# Reviewing a minibinder against TusB

A phenylalanine on a helix of sulfurtransferase complex subunit TusB, from Vibrionaceae, marked the site, with isoleucines beside it and charged residues nearby. A 92-residue minibinder was varied against this surface.

Target sequence: MLHTLHSSPFNGAAFTNCLRYAQPQSDILLLEDGVIAAIKNSVWQQQIKNTGLKIYALKEDLEARGLLEQVAKNIKVIDIKGFISLTERHDKQLKW

Starting binder sequence: SAVFPKVRELLVGLFRRLAENAAREGDARKHRVYSVLREFFARQMDRAANAPDKRAGAEDARRMLEGYLEKLAPHLTPSDAEELRRIRALLA

Modelled complex:
Amino acid sequence: MLHTLHSSPFNGAAFTNCLRYAQPQSDILLLEDGVIAAIKNSVWQQQIKNTGLKIYALKEDLEARGLLEQVAKNIKVIDIKGFISLTERHDKQLKW
Amino acid sequence: SAVFPKVRELLVGLFRRLAENAAREGDARKHRVYSVLREFFARQMDRAANAPDKRAGAEDARRMLEGYLEKLAPHLTPSDAEELRRIRALLA
Repeated sequence: MLHTLHSSPFNGAAFTNCLRYAQPQSDILLLEDGVIAAIKNSVWQQQIKNTGLKIYALKEDLEARGLLEQVAKNIKVIDIKGFISLTERHDKQLKW
Repeated sequence: SAVFPKVRELLVGLFRRLAENAAREGDARKHRVYSVLREFFARQMDRAANAPDKRAGAEDARRMLEGYLEKLAPHLTPSDAEELRRIRALLA
């Protein structure tokens, strides 16, 4: 399953709930304000490391926020082509 | 500034139509891809419309459409591919 996180981790429980709900072999894509969770040395990185899940962040949304150089090393940065490919790899998608 | 809402409307219309066609054909994966692109480009046009530097915003939007056109154009009808090229040209 592909999970897409659109809202800032500051603005509610969507990030935490997504990490709890996601099954092994799920991919998580951070979009829009959700890319804030990708920042190195943040409390959200500790939560991500505890899950062992594959986390992606959209390059275009990181660039729009001036965050591209602040992304944690364990986050895979992908562009719109990578987003399309990630969507194609999964039969189901859930928006957060 | 008025160009970004117009481009948004055209892109949303195009990808909505492509998603509806995919749904009618029973192609759930294409339906998801076109739905993702509809939302993505809507956000990029909204961002460009609200950016302090409209010319830089248009340039970024144009680059994104160009890269996407390369990936999808072989799978579009000639009419849909031409529509996408015309939409990109509005950002020039």

All structures and outcomes here were computed, and none was measured. Each candidate was made from the best design so far, called the parent, and compared with it.

At the start, binder helix 2 laid Val36 against target Phe83, Leu37 against target Ile80 and Ile84, and Phe40 against target Leu58, Glu60 and Ile80. From helix 3, Tyr68 and Lys71 also met target Ile84. Residues below belong to the binder unless marked as the target's.

## 1. Lys71 to Asn

The Lys71 to Asn candidate was predicted to perform worse than the parent and was dropped. Lysine had rested on target Ile84, which the shorter, polar asparagine may have covered poorly, although the variant could not be placed reliably.

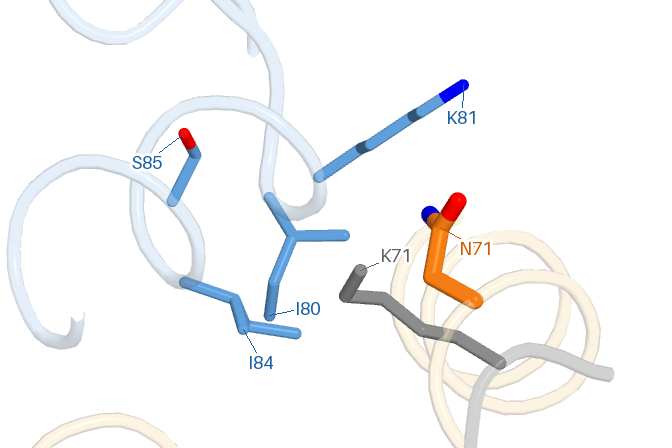
Lys71 to Asn near target Lys81, Ile84 and Ser85, with the old side chain gray, the new one orange and target residues blue. Throughout, dashed lines are the polar contacts of just the one model drawn; the text follows the consensus of the predictions, so the two can differ.

## 2. Asn50 to Arg

With Asn50 to Arg, the complex was expected to be about as stable as before, so the parent stayed. Neither side chain made lasting contact with the target from this helix 2 position.

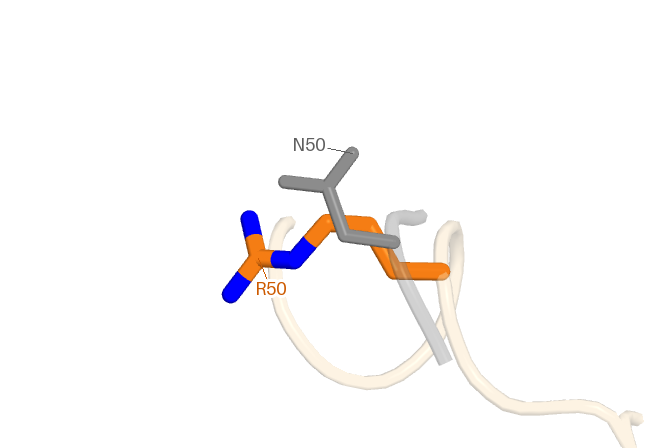
Asn50 to Arg, with no target residue close enough to draw.

## 3. Val36 to Arg

Modelling suggested that Val36 to Arg loosened binding, and valine was retained. It had packed against target Phe83, and the variant had no trustworthy pose. A long, charged side chain probably suited that nonpolar contact poorly.

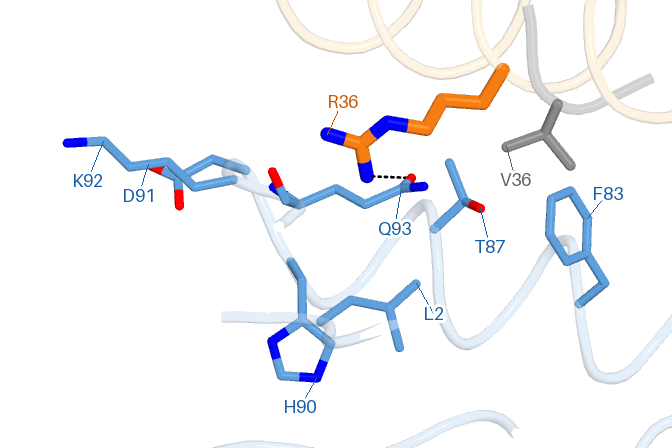
Val36 to Arg among target residues including Phe83, Thr87 and His90.

## 4. Lys30 to Arg

Lys30 to Arg outperformed the parent in the prediction and was carried forward. Neither residue on helix 2 held a steady target contact, while Arg32 stopped packing against target Asp91. The contacts did not explain the gain.

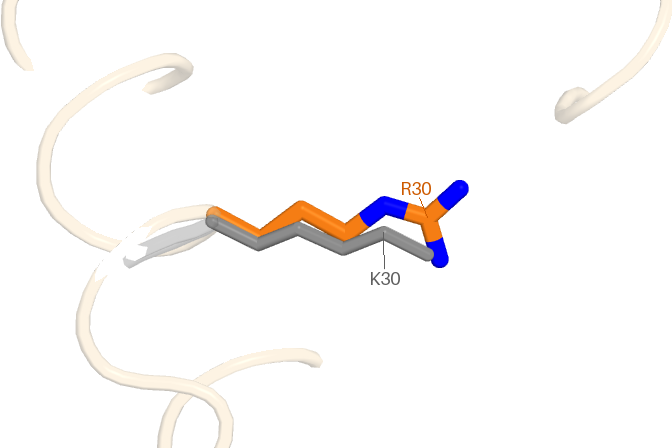
Lys30 to Arg, with no target residue in drawing range.

## 5. Asp60 to Arg

Asp60 to Arg made the computed complex more stable and gave the next parent. Aspartate had made no steady contact from helix 3, whereas arginine reached target Ala64. Its length and positive charge plausibly suited a region containing target Glu60 and Glu63.

The pose also shifted, bringing Val36 onto target Thr87, Phe40 onto target Phe83 and Arg43 onto target His6. Arg29 lost its polar links to target Glu88 and Asp91, and Arg32 its hydrogen bond to the latter's backbone.

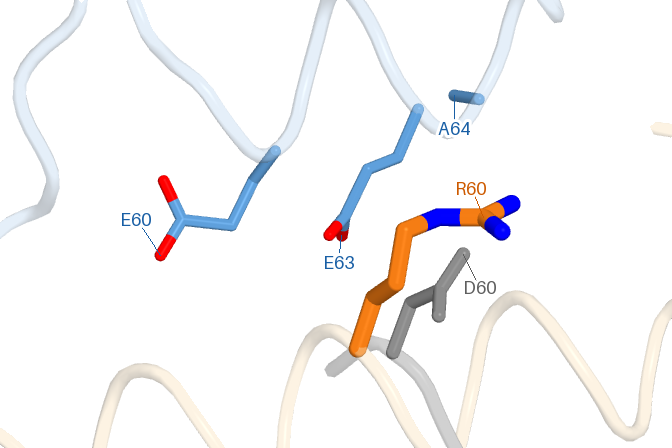
Asp60 to Arg beside target Glu60, Glu63 and Ala64, with the old binder laid onto the new pose.

## 6. Glu39 to Trp and Arg47 to His

Together, Glu39 to Trp and Arg47 to His weakened predicted binding, and neither was kept. In a shifted pose, tryptophan lay against target His6, Leu31, Glu32 and Phe83 and hydrogen-bonded to that glutamate, while histidine found no steady partner. Salt bridges from Glu39 to target Lys95 and from Arg47 to target Glu32 disappeared. Their loss may have outweighed the new packing, but the swaps were not tested separately.

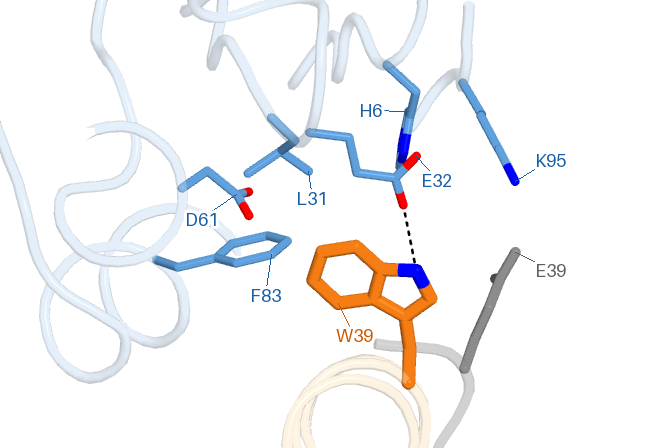
Glu39 to Trp near target His6, Leu31, Glu32, Phe83 and Lys95.

## 7. Glu25 to Arg

The Glu25 to Arg candidate was predicted to perform on par with the parent, which stayed. This helix 1 position engaged the target with neither charge. Added packing elsewhere, including Tyr68 against target Ile80 and Lys81, brought no clear benefit.

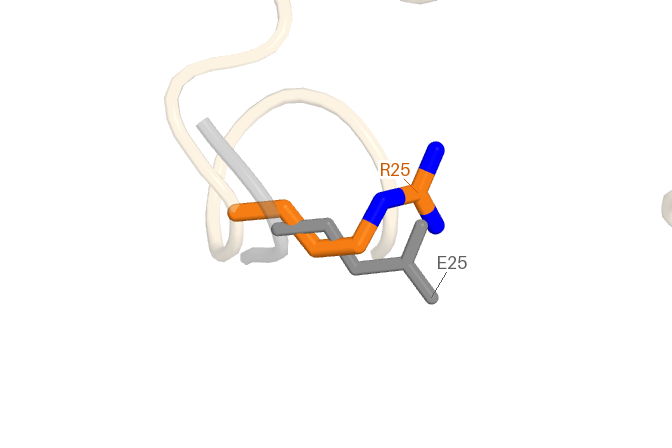
Glu25 to Arg, with no target residue near enough to show.

## 8. Arg32 to Gln and Glu39 to Arg

With Arg32 to Gln and Glu39 to Arg, the complex was expected to be far less stable, and both were discarded. Arg32 had hydrogen-bonded to the backbone of target Thr87 and His90, and Glu39 had paired with target Lys95. Glutamine may have fallen short of that backbone, and Arg39 may have repelled the lysine. No reliable pose emerged, and neither swap could be blamed alone.

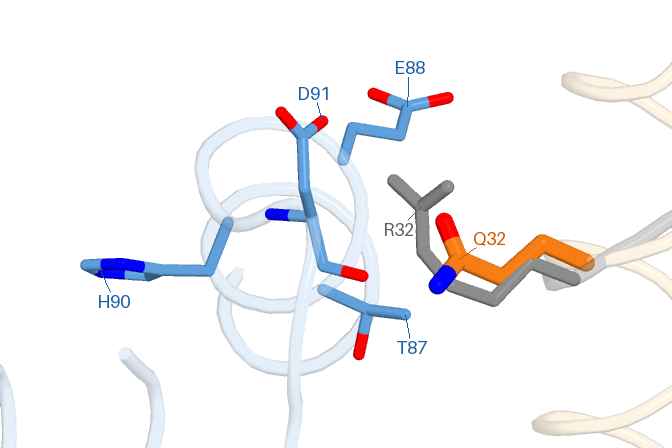
Arg32 to Gln near target Thr87, Glu88, His90 and Asp91, with the variant laid onto the parent's pose.

## 9. Glu25 to Arg and Arg29 to Lys

The model suggested that Glu25 to Arg with Arg29 to Lys tightened binding, and both entered the parent. Arg29 had leaned on target Glu88, whereas Lys29 hydrogen-bonded to its backbone. Arg30 gained packing and a salt bridge with the same glutamate, and Leu37 reached target Phe83. Arg25 still had no steady contact and had been neutral alone, which pointed to Lys29 or to the combination.

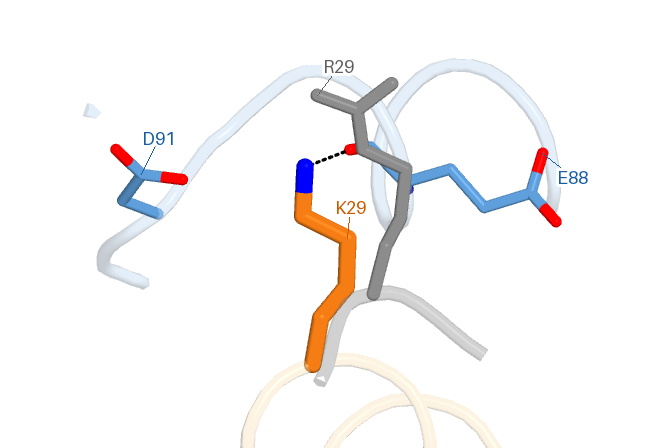
Arg29 to Lys beside target Glu88 and Asp91.

## 10. Tyr68 to Phe

Tyr68 to Phe roughly matched the parent in the prediction and was not adopted. Tyrosine had packed against target Ile80 and Ile84, which phenylalanine only grazed. Leu72 gained contact with target Ile84, perhaps compensating, and the hydroxyl appeared dispensable.

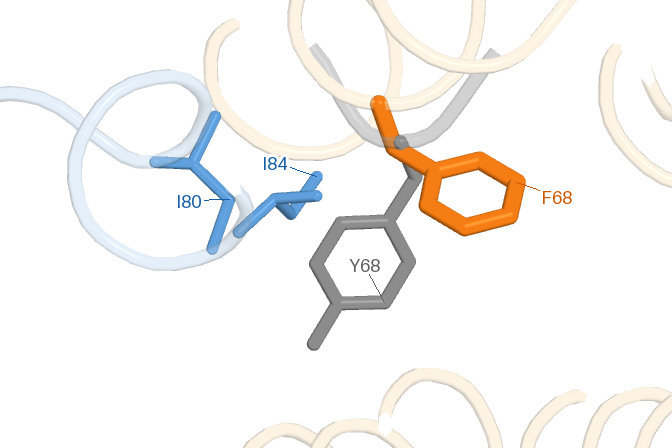
Tyr68 to Phe beside target Ile80 and Ile84.

## 11. Lys71 to Leu

Lys71 to Leu left the computed complex far less stable, so lysine stayed. Leucine preserved the packing against target Lys81 and Ile84 but could not form lysine's hydrogen bond to target Ser85. Nonpolar contact alone seemed insufficient, though Lys29 and Arg30 also lost contacts with target Glu88.

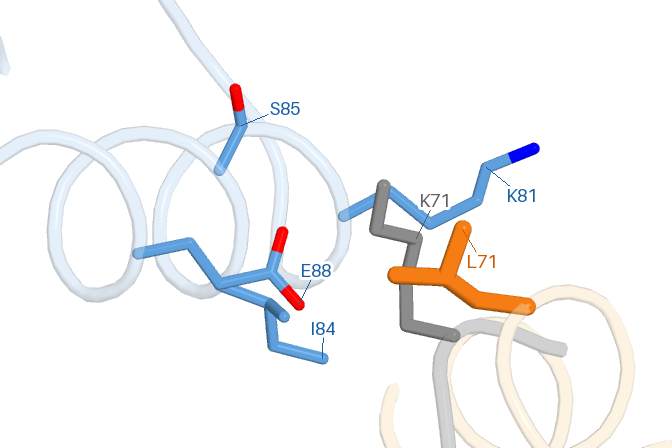
Lys71 to Leu among target Lys81, Ile84, Ser85 and Glu88.

## 12. Glu70 to Arg

Glu70 to Arg greatly loosened modelled binding and was rejected. From helix 3, glutamate had packed against target Lys81 and formed a salt bridge with it, while arginine held no lasting contact. Reversing the charge probably turned an attraction into a repulsion.

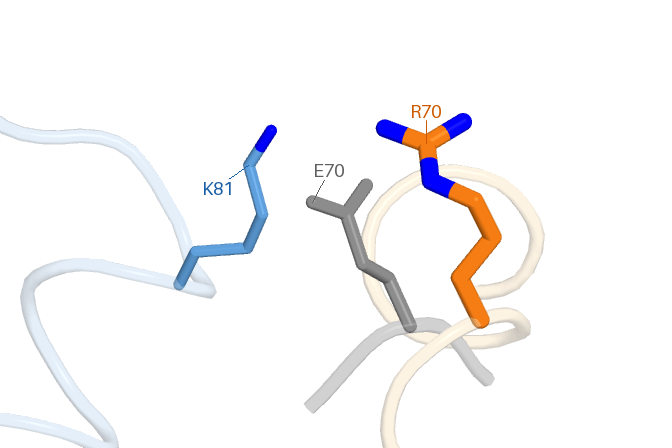
Glu70 to Arg beside target Lys81.

## 13. Phe40 to Gly

The Phe40 to Gly candidate was predicted to perform far worse than the parent and was set aside. The ring had spanned target Leu31, Leu58, Ile80 and Phe83. Glycine presumably left that hydrophobic patch unfilled and may have weakened helix 2, but there was no dependable pose to inspect.

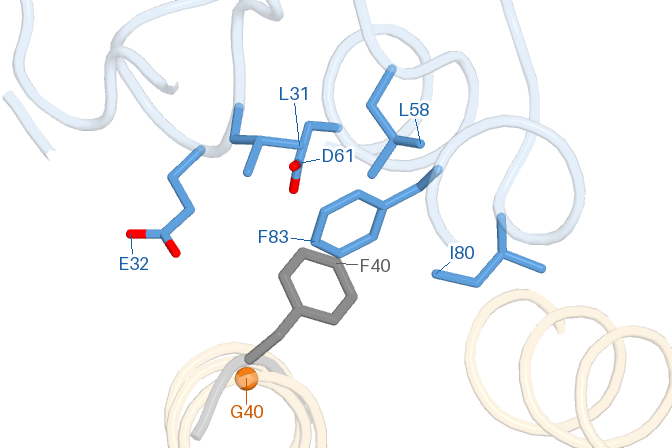
Phe40 to Gly near target Leu31, Leu58, Ile80 and Phe83, with the variant laid onto the parent's pose.

## 14. Tyr68 to Asp

With Tyr68 to Asp, the complex was expected to be much less stable, and tyrosine remained. The variant could not be positioned with confidence. Since phenylalanine had been tolerated, the likely problem was replacing a ring with a small, charged group beside target Ile80 and Ile84.

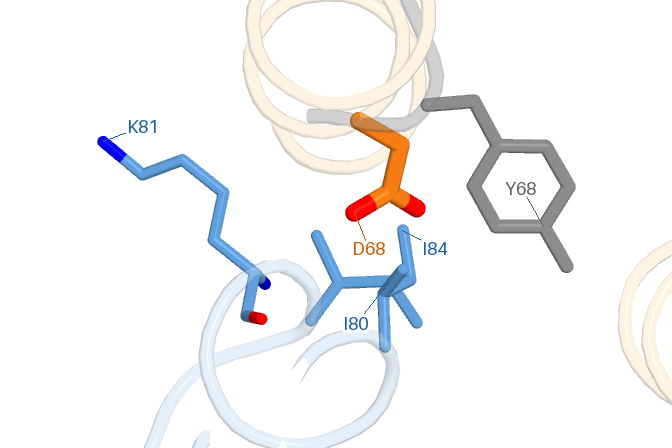
Tyr68 to Asp near target Ile80, Lys81 and Ile84, with the variant laid onto the parent's pose.

## 15. Glu39 to Asp

Modelling suggested that Glu39 to Asp loosened binding, and it was not kept. Glu39 had no steady target contact in this parent, nor did aspartate, so local contacts did not explain the result. The effect may have been indirect, as Lys29 and Arg30 lost contacts with target Glu88 and Leu37 left target Phe83.

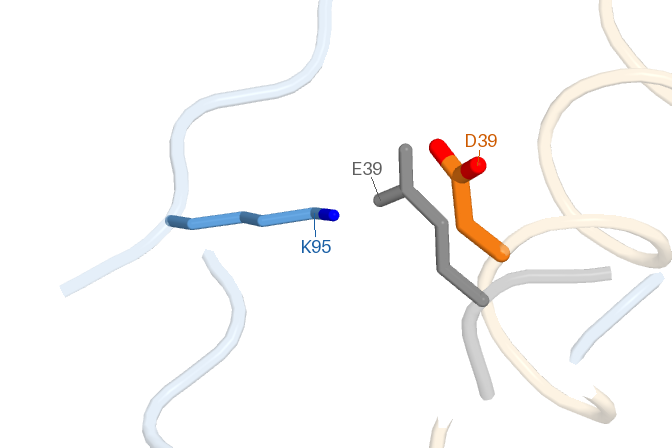
Glu39 to Asp near target Lys95.

## 16. Lys71 to Gly

Lys71 to Gly fared far worse than the parent in the prediction and was dropped. Glycine gave up the packing against target Lys81 and Ile84 and the hydrogen bond to target Ser85, and neighbouring Glu70 stopped packing against target Lys81. Taken with the asparagine and leucine results, this suggested that both lysine's reach and its charged tip mattered.

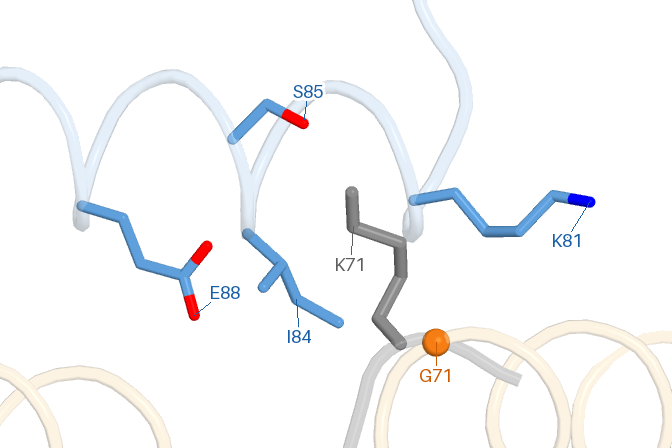
Lys71 to Gly among target Lys81, Ile84, Ser85 and Glu88.

## 17. Leu37 to Glu and Tyr68 to Phe

With Leu37 to Glu and Tyr68 to Phe, the computed complex was about as stable as before, and the parent stood. Glutamate packed against target Phe83 and Ile84 as leucine had, perhaps through its methylene groups. Phe68 kept contact with target Ile84, while Phe41 picked up target Ile80.

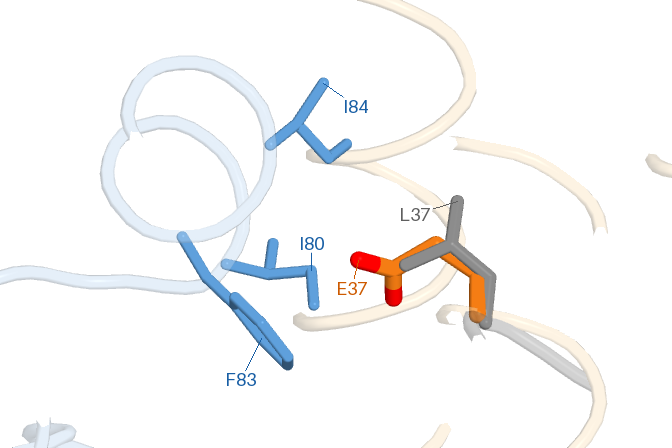
Leu37 to Glu beside target Ile80, Phe83 and Ile84.

## The best design and what the target wanted

Candidate 9 was the best overall, with a far better prediction than the start. It carried Glu25 to Arg, Arg29 to Lys, Lys30 to Arg and Asp60 to Arg.

Final binder sequence: SAVFPKVRELLVGLFRRLAENAARRGDAKRHRVYSVLREFFARQMDRAANAPDKRAGAERARRMLEGYLEKLAPHLTPSDAEELRRIRALLA

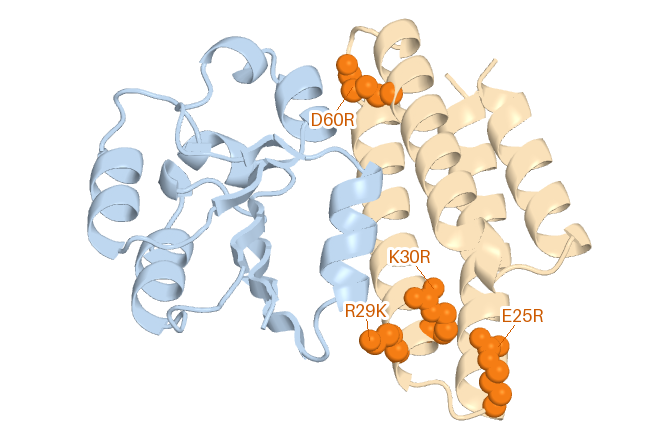
The whole final complex, with the target pale blue, the binder pale orange and side chains that differ from the start as orange spheres.

The predictions favored a nonpolar centre: Phe40 across target Leu31, Leu58, Ile80 and Phe83, a compact Val36 against target Phe83 and Thr87, and either tyrosine or phenylalanine at position 68 near target Ile84. Position 37 was more forgiving, accepting glutamate alongside Phe68.

Around that centre, they favored matched polar groups: Lys71 reaching target Ser85, acidic Glu70 opposite target Lys81, Arg60 at target Ala64, and basic Lys29 and Arg30 at target Glu88. They also supported keeping Glu39, despite its inconstant contact, and Arg32 on the backbone of target Thr87 and His90, although that arginine was changed only in a pair.

The swaps to avoid, by these predictions, were arginine at 36 or 70, aspartate at 39 or 68, glycine at 40, and any of the shorter, uncharged replacements tried for Lys71.